User: The binder in question covers a surface of beta strands and adjoining loops on a T9SS C-terminal target domain-containing protein from Paracoccaceae. It is a 64-residue minibinder, and the target shown may be just one domain of the protein.

Target sequence: MIRLGAAAALMAGPAGADPGLAACRAMAEDAARLACYDALPVAGQGRAFHGKGSGVTEPFEVSAPVEMHFDSDDAVMVLYLLDDQGRVVRNLHRGGAGAGRHLIEEPGRYHLQVNATGGWTIRLDPP

Starting binder: MEYEKEISEEEKLALLEELKDRARRQGASKEEIEREAIKVYRVFRELGGDENEEAFLEFFRSLQ

The predicted pose of the binder on its target:
């Protein structure tokens, strides 16, 4: 019961003695801290693309590894990862409905081309 | 090695046979199966494949 303070000390670090909380409060506004976090994520990270049939995505930047999650709802999905010169650097495909994954390790500017029979989604996440 | 925008003939056949197997399991009508096959054909054509839809359908119908 009283060791609720000890349980509080187990809560991701002490609030009053936590340098992270104190530093944010002392050094920067919460908006500045949020902007800092927004600047830290990999540029491609958090992006999602949706479509059906054939489509081409907007370009995205990869500066650190990004895991691409793709999903198809129908008979076939073919997915090309293209570099900034329009060269196919990866050819991926999936037969049947379901999901797939691919790790993009090389830094660069890419876009995706999809040729599919149905609906699809693609998400770019941290590894 | 440079990748190309192609699906091999073996992969195409495997995808079409899987399409038929799934359709049979789902009880799809012949009409529904052929509509699905035409969608797949259009994907193959976009990837540099066959250009004759009628010939493709005849081939697709011949598969077991």
């Amino acid at each position: 019961m009283i060791r609720l303070g000890a349980a509080a000390a187990l809560m991701a670090g002490p609030a009053g003695a936590d340098p992270g909380l104190a530093a944010c409060r002392a050094m920067a506004e919460d908006a500045a801290r949020l902007a800092c976090y927004d600047a830290l994520p990999v540029a491609g990270q958090g992006r999602a693309f949706h479509g059906k049939g054939s489509g081409v995505t907007e370009p995205f930047e990869v500066s650190a590894p990004v895991e691409m999650h793709f999903d198809s709802d129908d008979a076939v999905m073919v997915l090309y990862l293209l570099d900034d010169q329009g060269r196919v650097v990866r050819n991926l495909h999936r037969g049947g409905a379901g999901a797939g994954r691919h790790l993009i390790e090389e830094p660069g500017r890419y876009h995706l081309q999809v040729n599919a029979t149905g609906g699809w989604t693609i998400r770019l996440d941290p590894p | 090695m440079e990748y190309e925008k192609e699906i091999s003939e073996e992969e195409k056949l495997a995808l079409l046979e899987e399409l038929k197997d799934r359709a049979r399991r789902q009880g799809a009508s012949k009409e529904e199966i052929e509509r699905e096959a035409i969608k797949v054909y259009r994907v193959f054509r976009e990837l540099g494949g066959d250009e004759n839809e009628e010939a493709f359908l005849e081939f697709f119908r011949s598969l077991q």

Advisor: All the structures and outcomes here are computed predictions, and none comes from an experiment. Each mutant is compared with the baseline, meaning the best design up to that point.

User: What does L15I do, in the binder's first helix?

Advisor: It is predicted to boost binding. The starting design has no reliable placement on the target, whereas the mutant settles with I15 against target V76 and H93. Isoleucine branches closer to the backbone than leucine, and that shape may fit this strand surface better. L15I becomes the baseline.

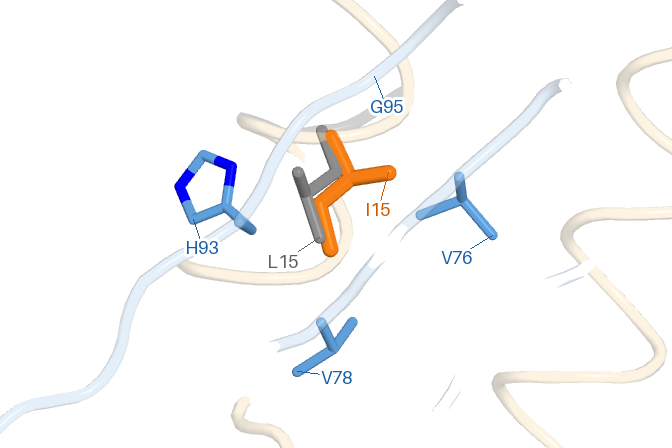
L15I near target V76, V78, H93 and G95, with the old binder laid onto the new pose, the old side chain gray, the new one orange and target residues blue. Only one of the repeated predictions is pictured each time, with dashes for its possible hydrogen bonds; the text counts only contacts that most of the models share.

User: And K5M, in the binder's N-terminal loop?

Advisor: This change is predicted to be advantageous. K5 lies against target V88 and hydrogen-bonds through its backbone to Y80. M5 loses that bond but nestles among Y80, L82, V88 and Q113. An uncharged, flexible chain probably suits this largely hydrophobic patch better than lysine. The baseline takes on K5M.

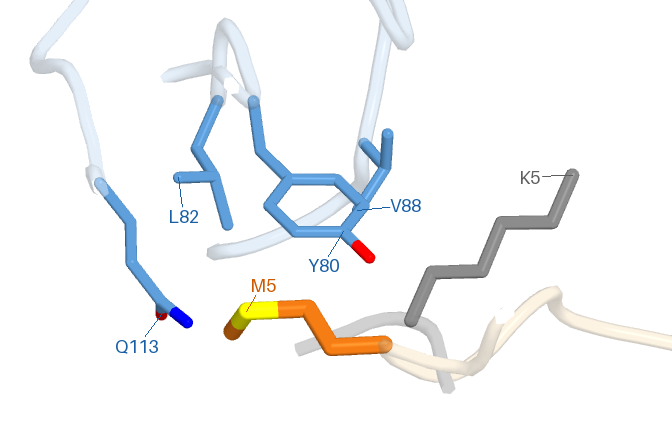
K5M with target Y80, L82, V88 and Q113.

User: What about A14E, in the first helix?

Advisor: It is predicted to be tolerated, with no clear gain. A14 only grazes target H93, and the longer glutamate rests against it. The added contact seems to count for little, and the baseline keeps A14.

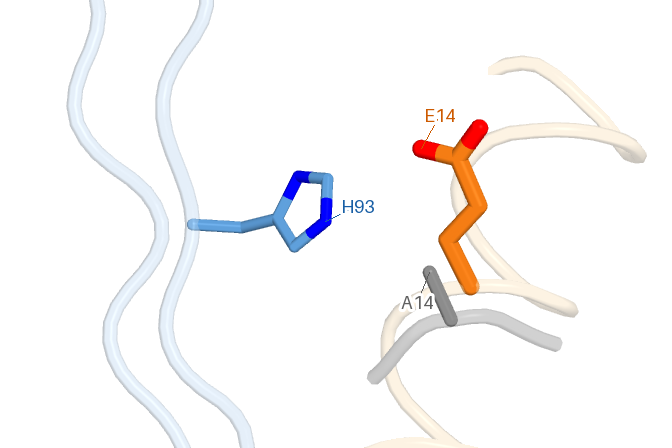
A14E beside target H93.

User: How does E2D fare, near the N-terminus?

Advisor: Predicted binding is essentially unchanged. E2 brushes target R87, while the shorter aspartate makes no lasting contact, and binder E11 also comes away from target H93. Neither contact appears essential, and E2 stays.

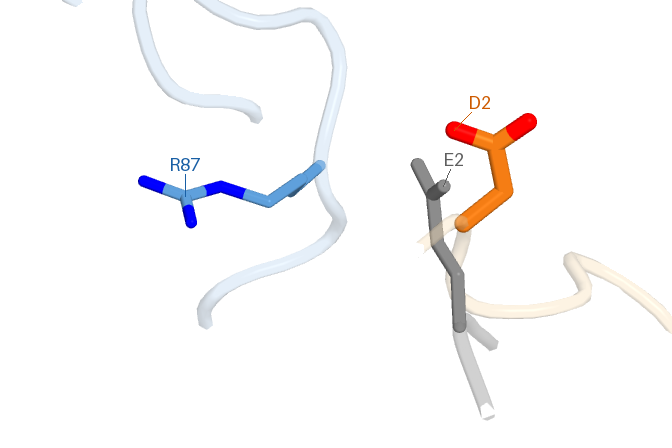
E2D near target R87.

User: What happens with the same shortening in the second helix, E46D?

Advisor: It is predicted to diminish binding sharply. E46 hydrogen-bonds to target S54 and N115, and aspartate holds neither. Binder M5 also loses touch with target Q113, and binder V43 with target A116. The charge is the same, so the likely problem is reach, since aspartate is one carbon shorter. E46 remains.

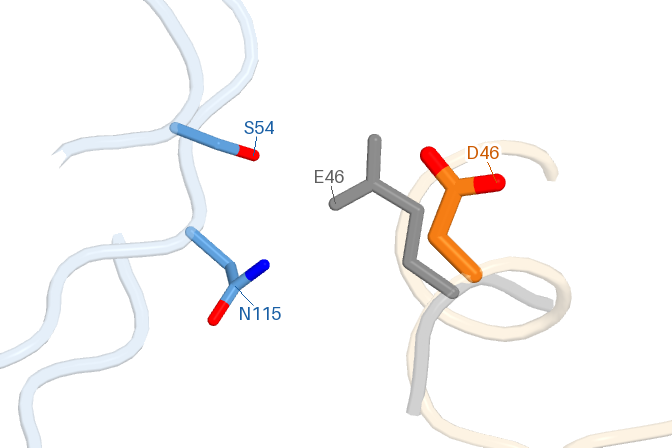
E46D with target S54 and N115.

User: And E18T, in the first helix?

Advisor: This mutant is predicted to be severely damaging. E18 lies against target G95 and hydrogen-bonds to its backbone, and with threonine the binder has no dependable pose. Glycine leaves the backbone accessible, but threonine is probably too short to reach it, and it also favors helices less. The baseline keeps E18.

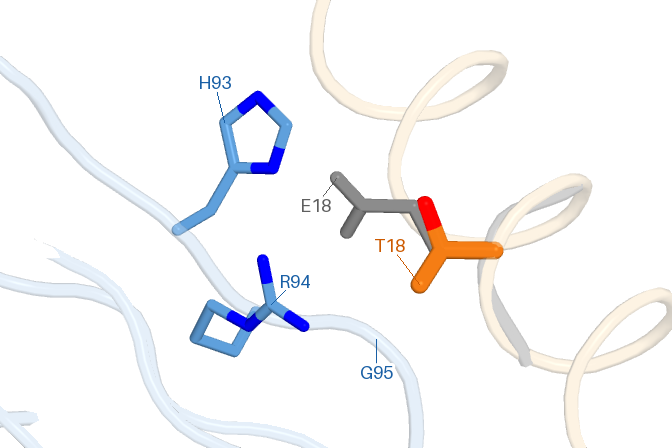
E18T laid onto the earlier design's pose, near target H93, R94 and G95.

User: What does R22I do, one turn farther along?

Advisor: A large loss of binding is predicted. R22 sits near the like charge of target R94, but it also hydrogen-bonds to the backbone of G95 and A97 and leans on G96. With isoleucine, no convincing complex forms. A short, branched side chain may be unable to cover this loop, so the change is dropped.

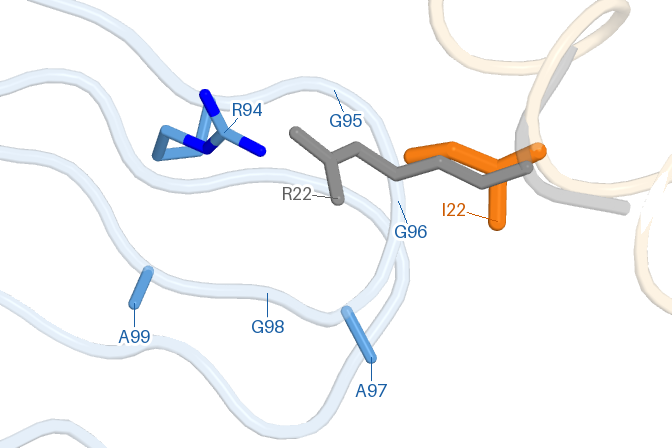
R22I laid onto the earlier design's pose, beside target R94, G95, G96, A97, G98 and A99.

User: What about E36L, in the second helix?

Advisor: It is predicted to be highly damaging. E36 touches target A75 and lies close to the negative charge of D74. Leucine removes that like-charge pairing, yet the binder's placement becomes uncertain. A hydrophobic group may be a poor neighbor for the aspartate. E36 is retained.

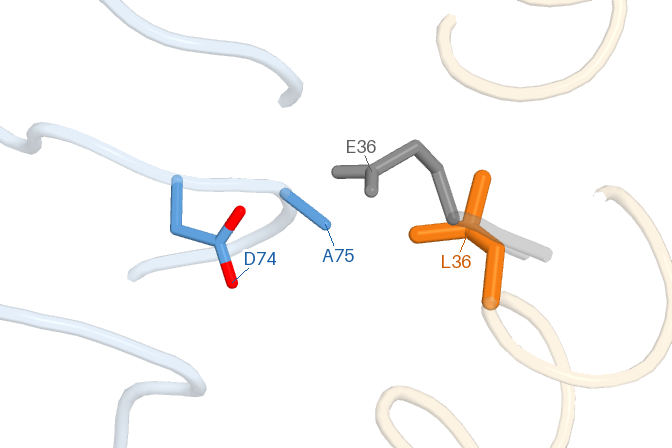
E36L near target D74 and A75.

User: And I7L, in the N-terminal loop?

Advisor: The mutant is predicted to boost binding. I7 has no consistent contact with the target, but L7 reaches V78, and the backbone hydrogen bond from binder position 5 to target Y80 returns. Leucine's more distant branch point may let the loop lie better against the strands. I7L joins the baseline.

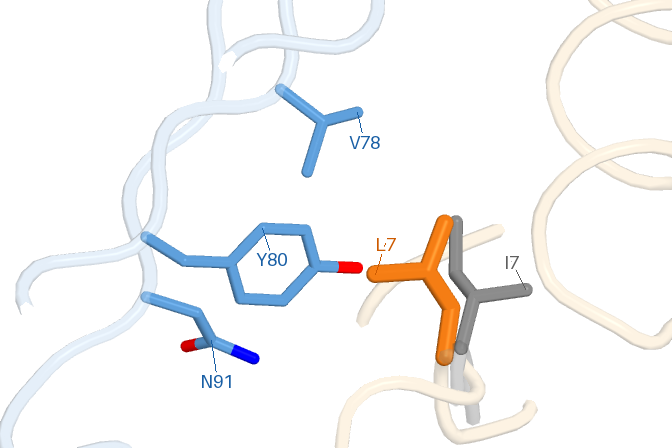
I7L with target V78, Y80 and N91.

User: How does the charge reversal K39E fare, in the second helix?

Advisor: It is predicted to diminish binding greatly. K39 forms a salt bridge with target D74 and rests on A75 and T117, and the mutant has no reliable pose. Glutamate presumably turns attraction to D74 into repulsion. K39 stays.

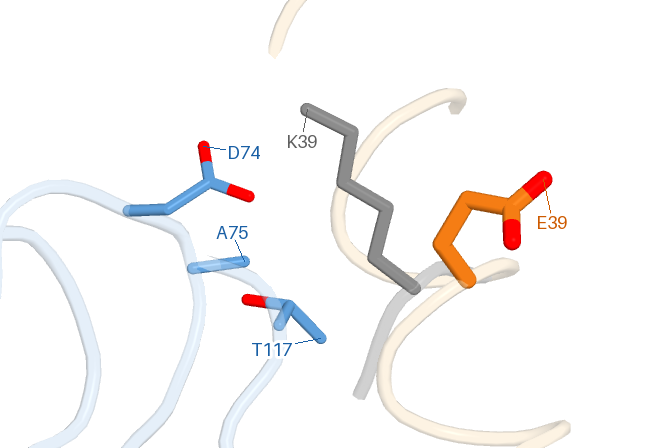
K39E laid onto the earlier design's pose, near target D74, A75 and T117.

User: Back at position 22, what does R22W do?

Advisor: This change is predicted to be advantageous. In the current baseline, R22 lies against target R94, G96 and A97 and hydrogen-bonds to the A97 backbone. Tryptophan gives up that bond and spreads over G96 and A97. Position 22 no longer sets a positive charge beside R94, although binder R25 now comes near it. Together with R22I, this suggests that the loop needs a large side chain to cover it, and a flat ring serves well. R22W enters the baseline.

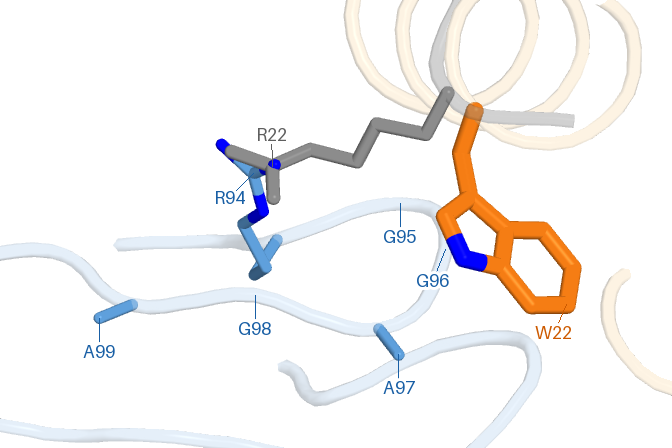
R22W beside target R94, G95, G96, A97, G98 and A99.

User: What about E36Q?

Advisor: It is predicted to be tolerated, leaving binding about the same. Glutamine removes the like charge near target D74 and touches A75. Since it keeps glutamate's shape and polarity, these seem to matter more here than charge. The baseline still carries E36.

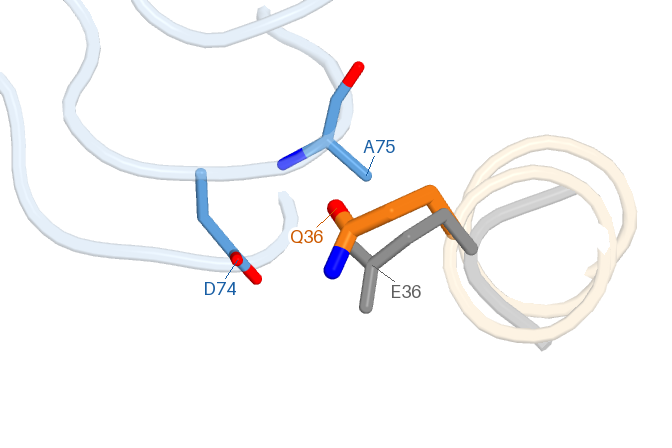
E36Q near target D74 and A75.

User: And V40A, in the second helix?

Advisor: Little difference in binding is predicted. V40 contacts target A75 and V76, while alanine keeps only V76. Meanwhile binder E11 meets target H93 and binder L19 meets target G95, which may offset the loss. V40 is kept.

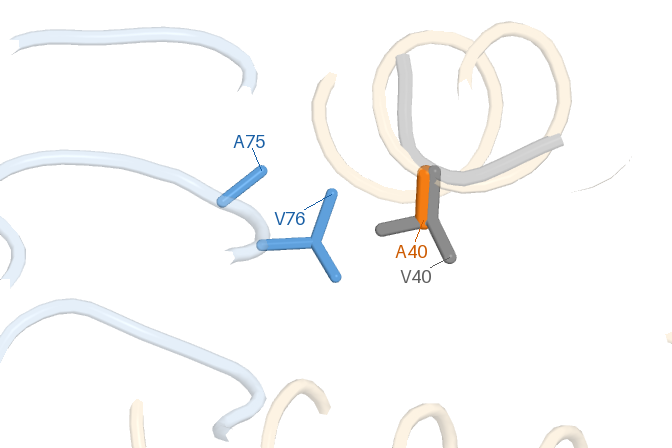
V40A with target A75 and V76.

User: What does F60L do, in the third helix?

Advisor: It is predicted to be very damaging. Neither side chain makes a lasting contact with the target, so the interface does not explain this. The ring may support the binder's own fold, and F60 stays.

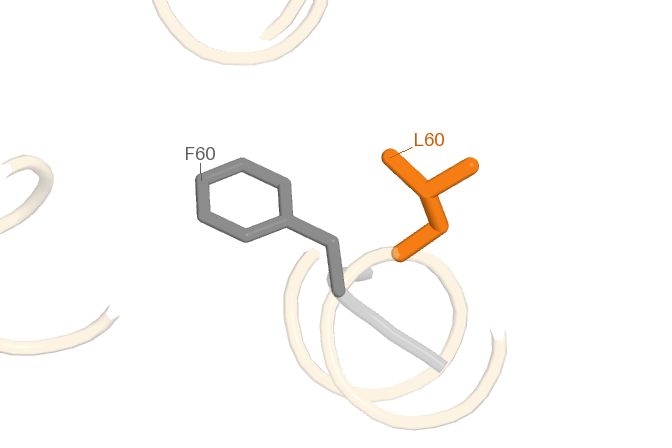
F60L, with no target residue close enough to draw.

User: And E51D, in the loop after the second helix?

Advisor: The mutant is predicted to diminish binding steeply. E51 has no persistent target contact, yet with aspartate the binder lacks a trustworthy pose. The contacts offer no reason for this, and E51 remains.

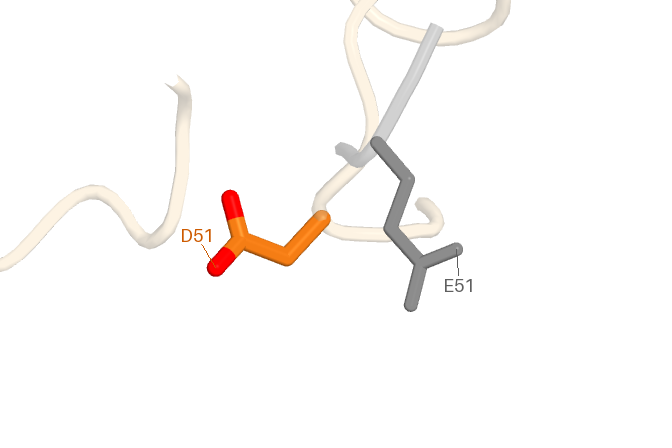
E51D laid onto the earlier design's pose, with no target residue close enough to draw.

User: How about F44L, in the second helix?

Advisor: This one is predicted to be tolerated, without a clear benefit. Neither residue engages the target consistently, though binder E11 gains contact with target H93. Leucine seems an adequate hydrophobic substitute here, but the baseline keeps F44.

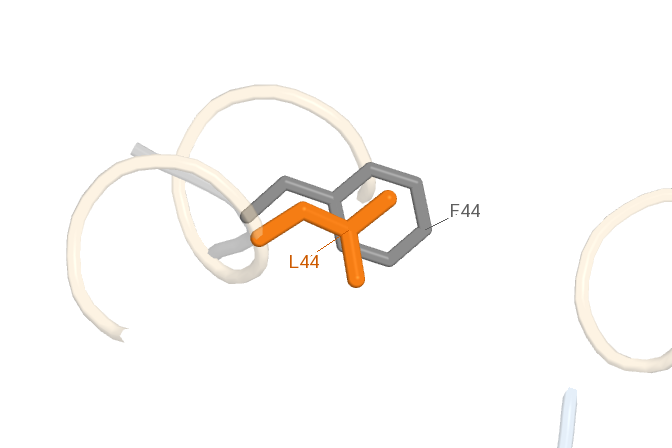
F44L, with no target residue close enough to draw.

User: What happens with M1V?

Advisor: It is predicted to be neutral. Neither methionine nor valine holds on to the target from this free end of the chain, so there is probably little to gain or lose. M1 stays.

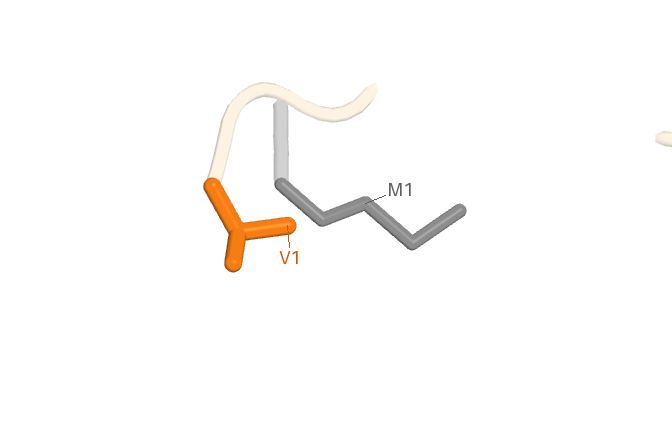
M1V, with no target residue close enough to draw.

User: And E36V?

Advisor: A large drop in binding is predicted. Valine removes the like charge beside target D74, but the binder loses its well-defined placement, as it does with leucine. Because glutamine is tolerated, the position appears to need a polar side chain. The change is not kept.

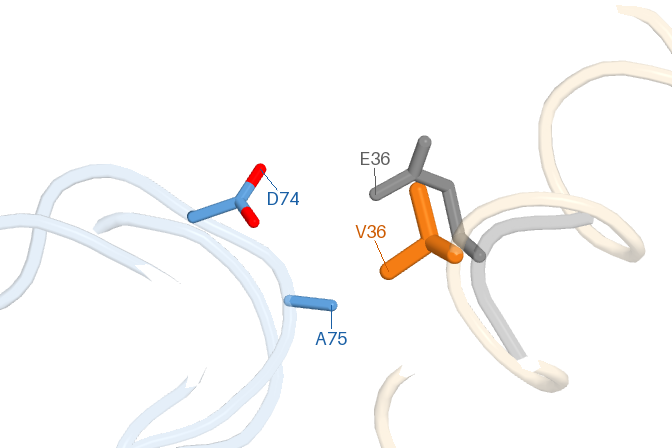
E36V laid onto the earlier design's pose, near target D74 and A75.

User: Which design comes out best overall?

Advisor: The one carrying K5M/I7L/L15I/R22W. It is predicted to bind far better than the start, with a confidently modelled interface.

Its sequence is: MEYEMELSEEEKLAILEELKDWARRQGASKEEIEREAIKVYRVFRELGGDENEEAFLEFFRSLQ

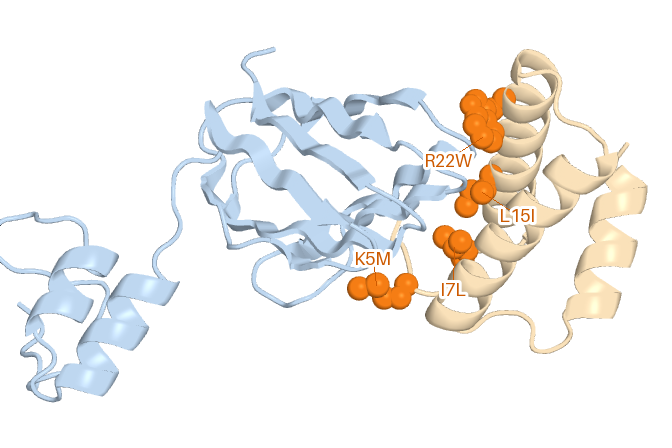
The whole final complex, with the target pale blue, the binder pale orange and the side chains that differ from the start as orange spheres.

User: So what does this target want from a binder?

Advisor: The predictions favor well-fitted hydrophobic side chains on the target's strands: binder M5 against Y80, V88 and Q113, L7 on V78, and I15 on V76 and H93. Shape matters, since leucine is preferred to isoleucine at position 7 and the reverse holds at 15. Binder Y3, V43 and L47 also contact the strands, though no mutant tests them. Over the target's G96 and A97, the favored residue is a broad aromatic, W22.

Around that packing, the predictions favor long polar side chains. Binder E18 hydrogen-bonds to target H93 and the G95 backbone, E46 to target S54 and N115, and K39 forms a salt bridge with target D74. Position 36 does best when polar, as glutamate or glutamine. There is some freedom at binder positions 1, 2, 14, 40 and 44.

The changes to avoid are shortening E18 or E46, making position 39 negative, placing isoleucine at 22, and placing leucine or valine at 36. The predictions also favor keeping binder E51 and F60, even though neither makes steady contact with the target.